Designing a minibinder for a 2EXR domain-containing protein

Our starting design is a 91-residue minibinder, modelled with one strand and one helix against a 2EXR domain-containing protein from Helotiales.

Target: MTMSATTITRDGSTPTSFQDLSIELQLQIWTCALPGPRIIQLHYLNGVFFFRGAPPPLVLHICRASREVGLKVFESIFDLNDKPIYINFAYDTLHLATSPRMCKQFTSLYPGITEKIESLAVEITSEEEREEAVINIVTSHLSKLRELIFVAGGGMERMLAIKYPEKVMFLEPEPMPDPWRH

Starting binder: MAKIKDAEYTADYNVKDDGSIEITVDAIVHTDDDDFDFSDIFADALAFILKLASGFPKKANNFTVKVTVINADGEEKTGEKELRVVFIPLD

Structure prediction before any mutation:
């Protein structure tokens, strides 16, 4: 049922609802509601990627207009269960959290997004893994890469401090997949 | 000093007061292929950049890569890309 605020606007005191705004203003509000840069953490097990740390952007699920705005900047990829993970490649950082080898496996499984990745974080635990990461990144041909972050284990908070120095927050981590539980 | 005819890389750097490093990489690429793609050339330059970054202090951060491609007729085409590399140390 559509309730019109215009039936009460004739008394000279007009409450402004969102629906009374021009379409241009509504779109501006949705654009401002887009989430800022995020870190999307990916784990790799048995040829399959698991995604963490990026709940679906709220703007995609409020209404058709907000979804249209969101889909202009978010692209989807699908995880093991065909659930979409939405990525803003211009602002989001993909964190390959299992090992440096994930880079080559990821680009082999998802070749259509190789040229879209602009920010990449690679988990390393040793200097040997850093050298391995270099080889995997080079052989993946990440042509749009603008930012590369080498992260020592447990480095999510440090990575957030580097990416968002004025807005350091403690995010509740999702539980890490335990490859031994299956 | 002999440079590789197909690709030549040189780098200049400037250490900033905060300890970060700005690196300018100049790549000169000779090709017989008039139908080249700058994105492929930048991807190949990434290998040089990452080898160079592993030799700098842990705060080496900002690369500007300038590519000049010279074809068989001597025509030059240029492209530029920025790359930030960050090391979060193991400690």
């Amino acid at each position: 049922m559509t309730m019109s605020a215009t039936t009460i606007t004739r008394d000279g005191s007009t409450p402004t609802s969102f629906q009374d705004l021009s379409i241009e203003l509504q779109l501006q509000i949705w654009t401002c509601a887009l989430p800022g840069p995020r870190i999307i953490q990916l784990h790799y097990l048995n040829g399959v990627f698991f995604f963490r740390g990026a709940p679906p952007p709220l703007v995609l699920h409020i209404c058709r207009a907000s979804r249209e705005v969101g889909l202009k900047v978010f692209e989807s990829i699908f995880d093991l269960n065909d659930k979409p993970i939405y990525i803003n490649f211009a602002y989001d950082t993909l964190h390959l959290a299992t090992s440096p080898r994930m880079c080559k496996q990821f680009t082999s499984l998802y070749p259509g997004i190789t040229e879209k990745i602009e920010s990449l974080a690679v988990e390393i635990t040793s200097e040997e893994e850093r050298e391995e990461a270099v080889i995997n990144i080079v052989t993946s041909h990440l042509s749009k890469l603008r930012e590369l972050i080498f992260v020592a284990g447990g480095g999510m908070e440090r990575m957030l401090a580097i990416k968002y120095p004025e807005k350091v927050m403690f995010l509740e981590p999702e539980p890490m997949p335990d490859p031994w539980r299956h | 000093m002999a440079k590789i005819k197909d690709a030549e890389y040189t780098a200049d750097y400037n250490v900033k007061d905060d300890g970060s490093i700005e690196i300018t990489v100049d790549a000169i690429v000779h090709t017989d292929d008039d139908d080249f793609d700058f994105s492929d050339i930048f991807a190949d330059a990434l290998a040089f950049i990452l080898k160079l970054a592993s030799g700098f202090p842990k705060k080496a951060n900002n690369f500007t890569v300038k590519v000049t491609v010279i074809n068989a007729d001597g025509e030059e085409k240029t492209g530029e890309k920025e790359l930030r590399v960050v090391f979060i140390p193991l400690d």

The binder's fourth strand runs along the edge of a target strand, with R84, V86 and I88 hydrogen-bonding, backbone to backbone, to the target's R146, L148 and F150. Beside it, the binder's first helix sets A47 against the target's V138, and L50 against V134 and L148.

All structures and outcomes here are computed by a prediction model, and none is measured in an assay. Each step mutates the best design so far, which we call the reference. Mutated residues always belong to the binder, and the residues they contact belong to the target.

1. We begin with A43N+R84E. A43, in the helix, grazes H141, while R84 pairs with the target strand and forms a salt bridge with E147. In this binder, the pair is predicted to reduce binding sharply. The model cannot place the variant with confidence. A glutamate facing E147 could turn attraction into repulsion, though the asparagine may share the blame.

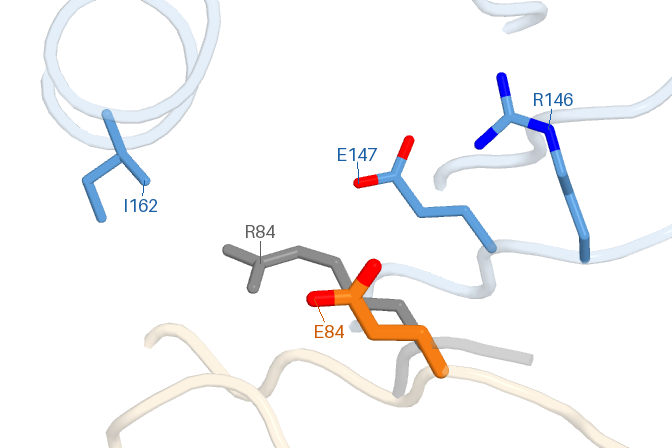
R84E near target R146, E147 and I162, with the old side chain gray, the new one orange and the target's residues blue. In every panel, a dashed line is a polar contact in that particular model; a bond that most other predictions lack is treated as absent in the text.

2. Next comes K81D+F87V. K81 hydrogen-bonds to the backbone of S143 and L145 in a target loop, and F87 rests against R130 and F150. For this binder, these mutations are expected to hinder binding severely, and no reliable pose emerges. Aspartate cannot donate lysine's hydrogen bonds, and valine covers less surface than phenylalanine, so either could matter.

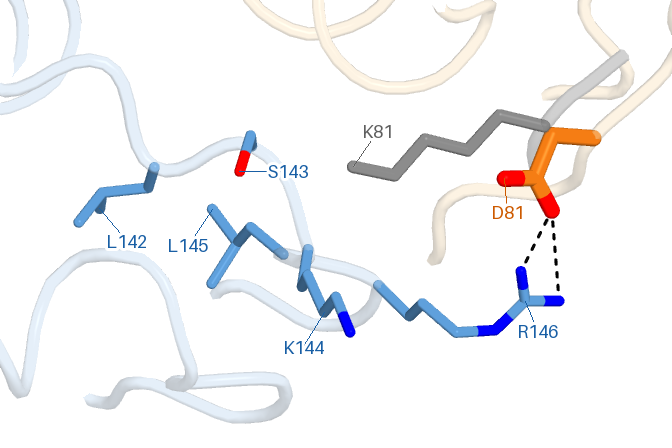
K81D beside the target's residues L142 to R146.

3. Now take L83V, at a strand leucine that lies against L145 and R146. The binder with L83V is predicted to underperform the reference, and its placement becomes uncertain. Valine is hydrophobic and comfortable in strands, so the likely trouble is its shorter reach. We still hold the starting design.

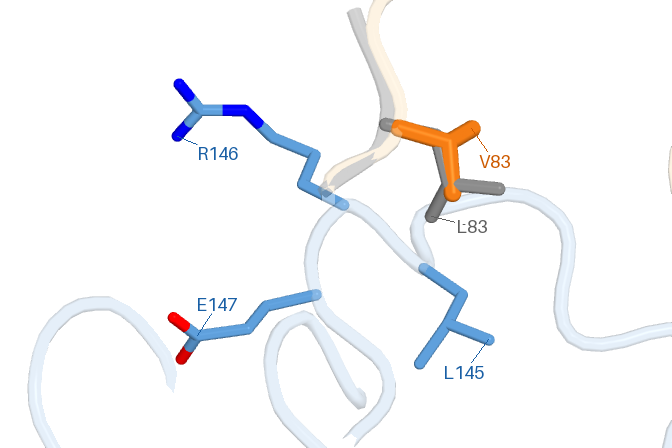
L83V with target L145, R146 and E147.

4. S54M replaces a helix serine that only brushes R130. Think of S54M as a predicted upgrade to binding. Methionine lightly touches both R130 and V134, and L83 gains contact with E147. A longer, nonpolar side chain probably suits the surface around V134, although such light contact is only a partial explanation. This variant becomes the reference.

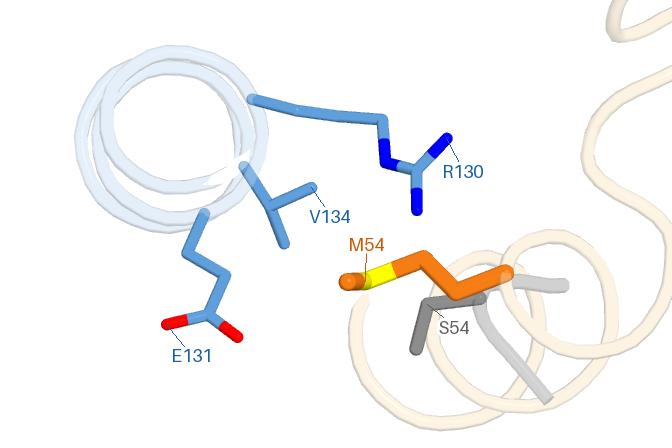
S54M with target R130, E131 and V134.

5. L83D+R84H alters two neighbours on the strand. L83 now touches L145, R146 and E147, and R84 leans on E147 as well as making its salt bridge. In this binder, the combination greatly reduces predicted binding, leaving no trustworthy pose. Aspartate puts a negative charge where leucine nestles, and histidine is shorter than arginine and mostly uncharged. We cannot separate their effects.

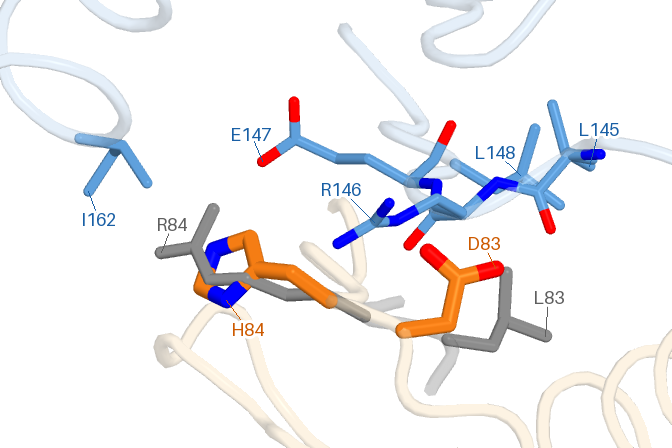
L83D+R84H near target L145 to L148, with the variant laid onto the earlier design's pose.

6. K81E+E82R swaps two adjacent charges. K81 bonds to the backbone of S143 and L145 and lies along K144, while E82 just skims L145 and R146. For this binder, the swap is predicted to hinder binding. E81 finds a salt bridge with R146 but gives up the backbone bonds. R82 remains peripheral, and R84 no longer nestles against E147. The new bridge apparently does not repay these losses.

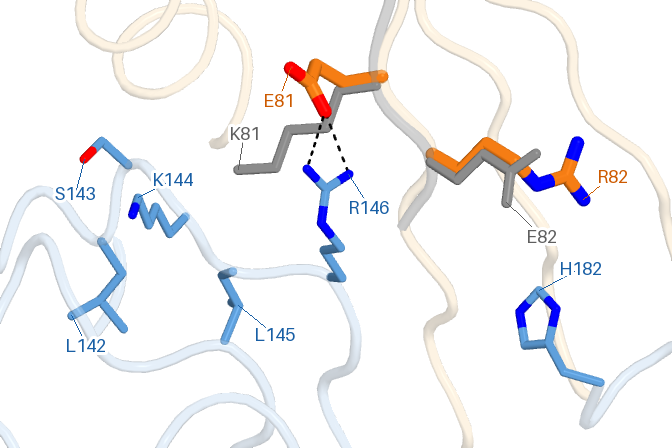
K81E+E82R beside target L142 to R146 and H182.

7. K81E+L83D changes both the lysine that bonds to the target loop and the leucine against L145, R146 and E147. The binder with this pair is expected to fall far short of the reference, and the model settles on no convincing arrangement. K81E kept a pose alongside E82R, which casts suspicion on L83D without isolating it.

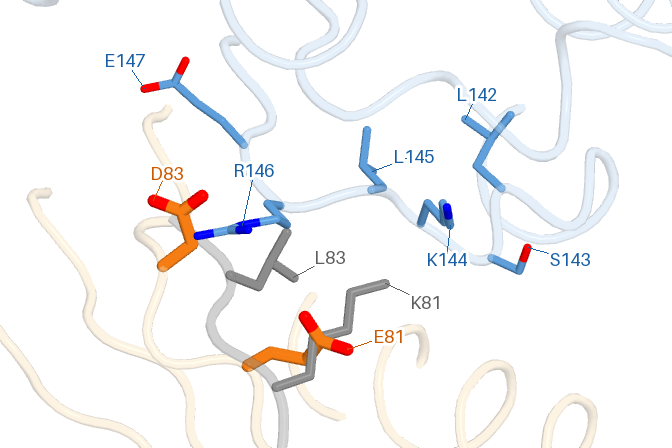
K81E+L83D near target L142 to E147, with the variant superimposed on the earlier design's pose.

8. Farther along the strand, we have V86K+I88Q. Both residues pair with the target backbone. V86 also touches I149, and I88 sits among I149, V151, R158, M159 and I162. Think of this pair as a downgrade to predicted binding. K86 keeps its contacts and adds a salt bridge with E147. Q88 gains a hydrogen bond to the A152 backbone but, of the side chains around it, keeps only R158. L83 and R84 also lose their close fit against E147, and L90 leaves A152. The likeliest cost is a polar residue abandoning a hydrophobic patch.

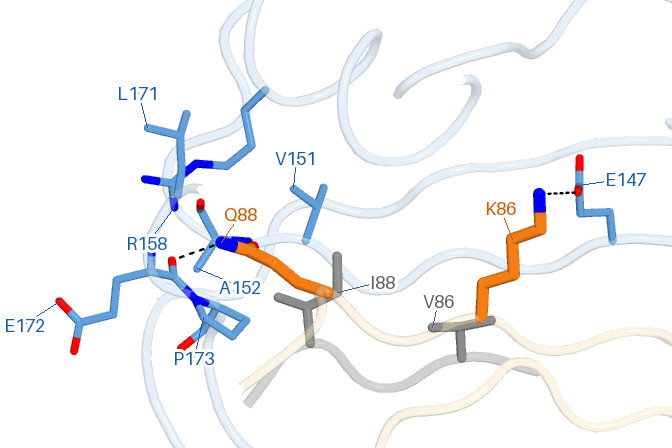
V86K+I88Q with target residues including E147, V151, A152 and R158.

9. L50Y+K81Q involves the helix leucine against V134 and L148, and the lysine at the S143 to L145 loop. In this binder, the pair is computed to reduce binding heavily. The pose shifts, with Y50 hydrogen-bonding to R130 and touching V134 and F150, but no longer L148. Q81 keeps only the bond to L145. L83 loses L145 and E147, and I88 loses M159. Tyrosine may be too bulky here, though the weaker hold on the loop could also contribute.

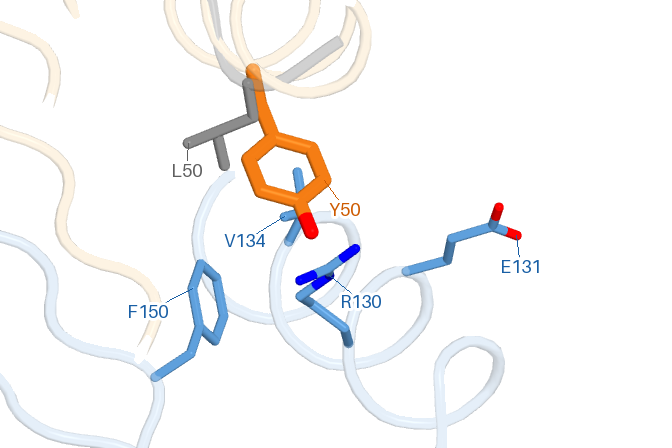
L50Y with target R130, E131, V134 and F150, the old binder laid onto the new pose.

10. Consider D44S+F87W. D44 sits in the helix at the fringe of H141, and F87 in the reference touches F150. For this binder, the pair is predicted to be about binding-neutral. S44 makes no lasting contact, while W87 reaches both R130 and F150. There seems to be room for a larger ring, without evident benefit, so we keep the reference.

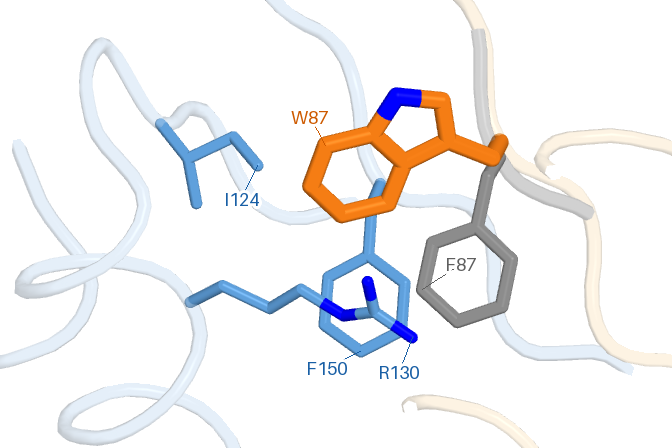
F87W with target I124, R130 and F150.

11. R84K changes only the arginine that pairs with R146 and L148 and bridges to E147. The binder with R84K roughly matches the reference in predicted binding. Lysine keeps the backbone bonds and still lies against E147, but the salt bridge is gone. That particular bridge therefore looks dispensable, at least when a long, positive side chain remains. The reference retains arginine.

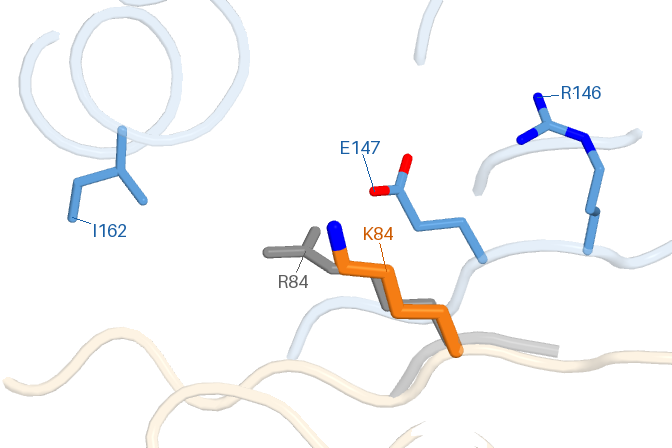
R84K with target R146, E147 and I162.

12. L83D+D91K changes the leucine against L145, R146 and E147, together with the terminal aspartate, which forms a salt bridge with R158. Think of this as a major predicted downgrade to binding, with no dependable pose. Lysine could repel R158, but every variant carrying L83D has fared this way, so we learn little about position 91.

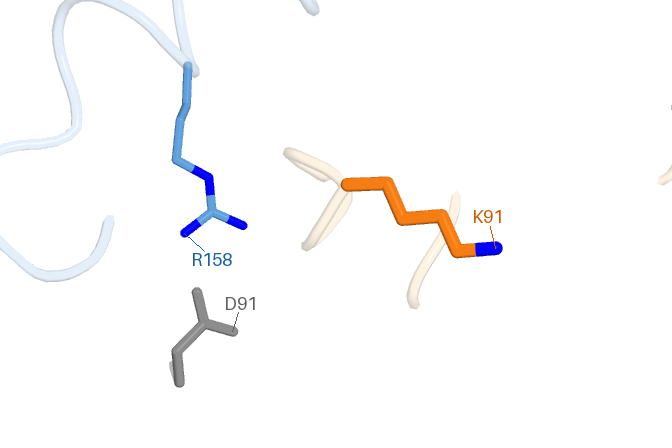
D91K near target R158, with the variant laid onto the earlier design's pose.

13. In R84N+V85T, the old arginine engages E147 and the target backbone, and the old valine touches F150. In this binder, the two are expected to reduce binding steeply, and the complex cannot be modelled confidently. Asparagine lacks the length and charge that arginine and lysine share, while threonine brings a hydroxyl to an aromatic neighbour. Either might unsettle the strand pairing.

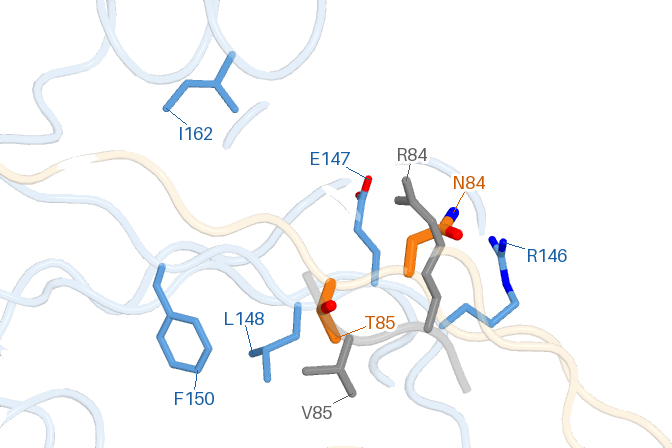
R84N+V85T with target residues including E147, L148 and F150.

14. M54N revisits the methionine that lightly touches R130 and V134. For this binder, M54N hinders predicted binding. Asparagine lies against R130 and hydrogen-bonds to it, but V134 is lost, the pose shifts, and L50 picks up F150. With both serine and asparagine ranking below methionine, nonpolar reach seems worth more here than a hydrogen bond.

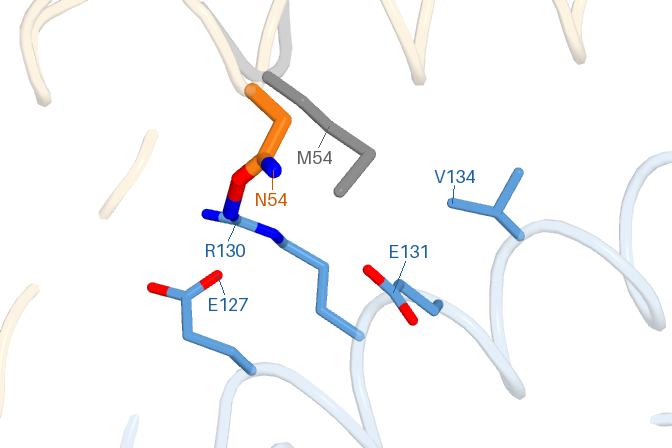
M54N with target E127, R130, E131 and V134.

15. K81R+L90R acts at both ends of the strand. K81 holds the loop from S143 to L145, and L90, in the binder's tail, touches I124 and A152. The binder with these arginines is predicted to outbind the reference. R81 keeps the bond to the S143 backbone and lies along R146, while R90 only skims T125, A152, G153 and R158. Arginine preserves a long hydrogen-bond donor at 81, but the contacts do not show where the gain arises. Both mutations enter the reference.

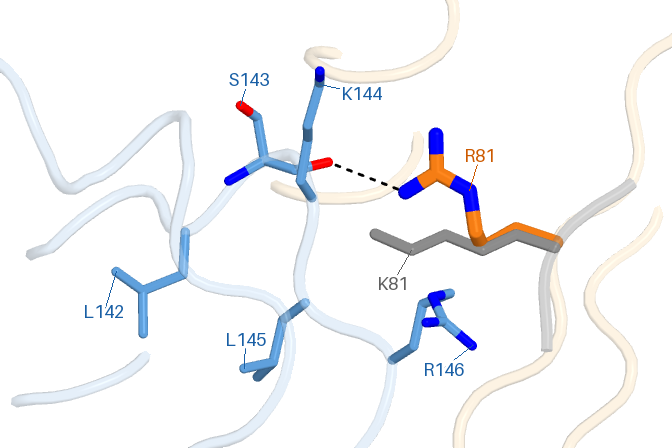
K81R beside target L142 to R146.

16. P89R replaces a tail proline whose backbone hydrogen-bonds to R158. Think of P89R as an expected downgrade to binding. That bond survives, while A43, over in the helix, loses contact with S143. The local contacts leave the result unexplained, though lost rigidity or a positive charge near R158 could be involved. Proline stays.

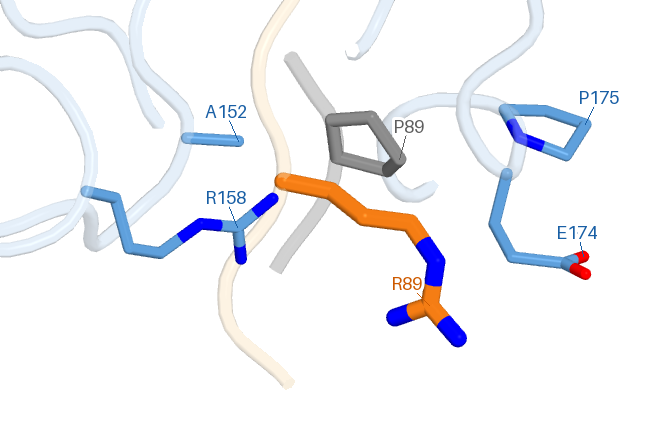
P89R with target A152, R158, E174 and P175, the old binder laid onto the new pose.

17. Then comes E82P+V86S. E82 grazes R146, while V86 pairs with L148 and F150 and touches I149. In this binder, the pair is predicted to boost binding. P82 only brushes L145 and R146, and S86 keeps the backbone bonds but lets go of I149. L83 loses E147, yet the helix gains contacts: S39 hydrogen-bonds to the S143 backbone, F42 meets S143, and L46 meets V138. The strand changes may let the helix settle closer, though neither can be credited alone. We carry both forward.

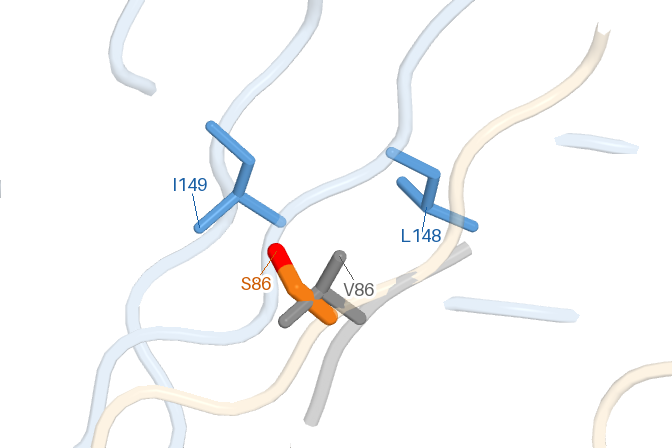
V86S with target L148 and I149.

The best design overall thus carries S54M+K81R+E82P+V86S+L90R. Its predicted binding is far better than the start's, and its interface is modelled with confidence.

Final binder: MAKIKDAEYTADYNVKDDGSIEITVDAIVHTDDDDFDFSDIFADALAFILKLAMGFPKKANNFTVKVTVINADGEEKTGERPLRVSFIPRD

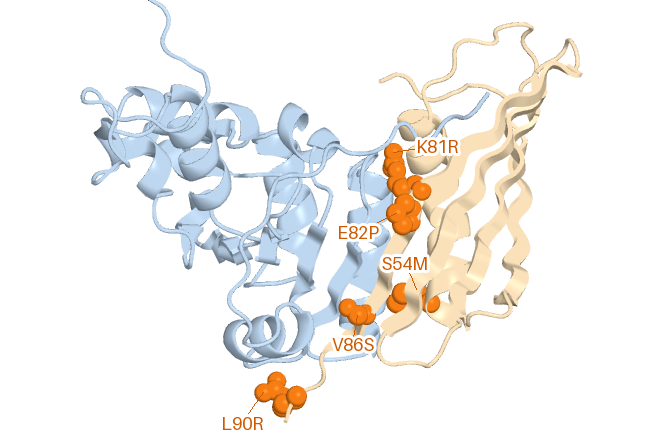
The whole final complex, with the target pale blue, the binder pale orange and side chains that differ from the start as orange spheres.

So what does this target want? The predictions favor a binder strand paired with the target's R146 to A152, through the backbone of binder positions 84, 86 and 88. Along that strand, they favor leucine at 83, arginine or lysine at 84, and a long, positive hydrogen-bond donor at 81 for the target's S143 loop. They also favor keeping valine at 85 and an aromatic ring at 87 against the target's F150, and isoleucine at 88 against its I149, M159 and I162. Position 86 can be as small as serine, at least alongside proline at 82.

In the binder's helix, the models favor nonpolar residues: L46 and A47 against the target's V138, L50 against L148, and M54, now against R130, V134 and F150. The binder's P89 and D91 hold the target's R158. In the final model, its F36, F38, K77 and E80 also reach the target's P179 and W180, though no step tests them.

The predictions argue against valine at 83, a small polar residue at 54 and arginine at 89. On the weaker evidence of paired mutations, they also discourage acids at 81, 83 and 84, polar residues at 85 and 88, and tyrosine at 50. Throughout these models, a new salt bridge or hydrogen bond tends to be a poor trade when existing hydrophobic contacts or bonds to the target backbone are lost with it.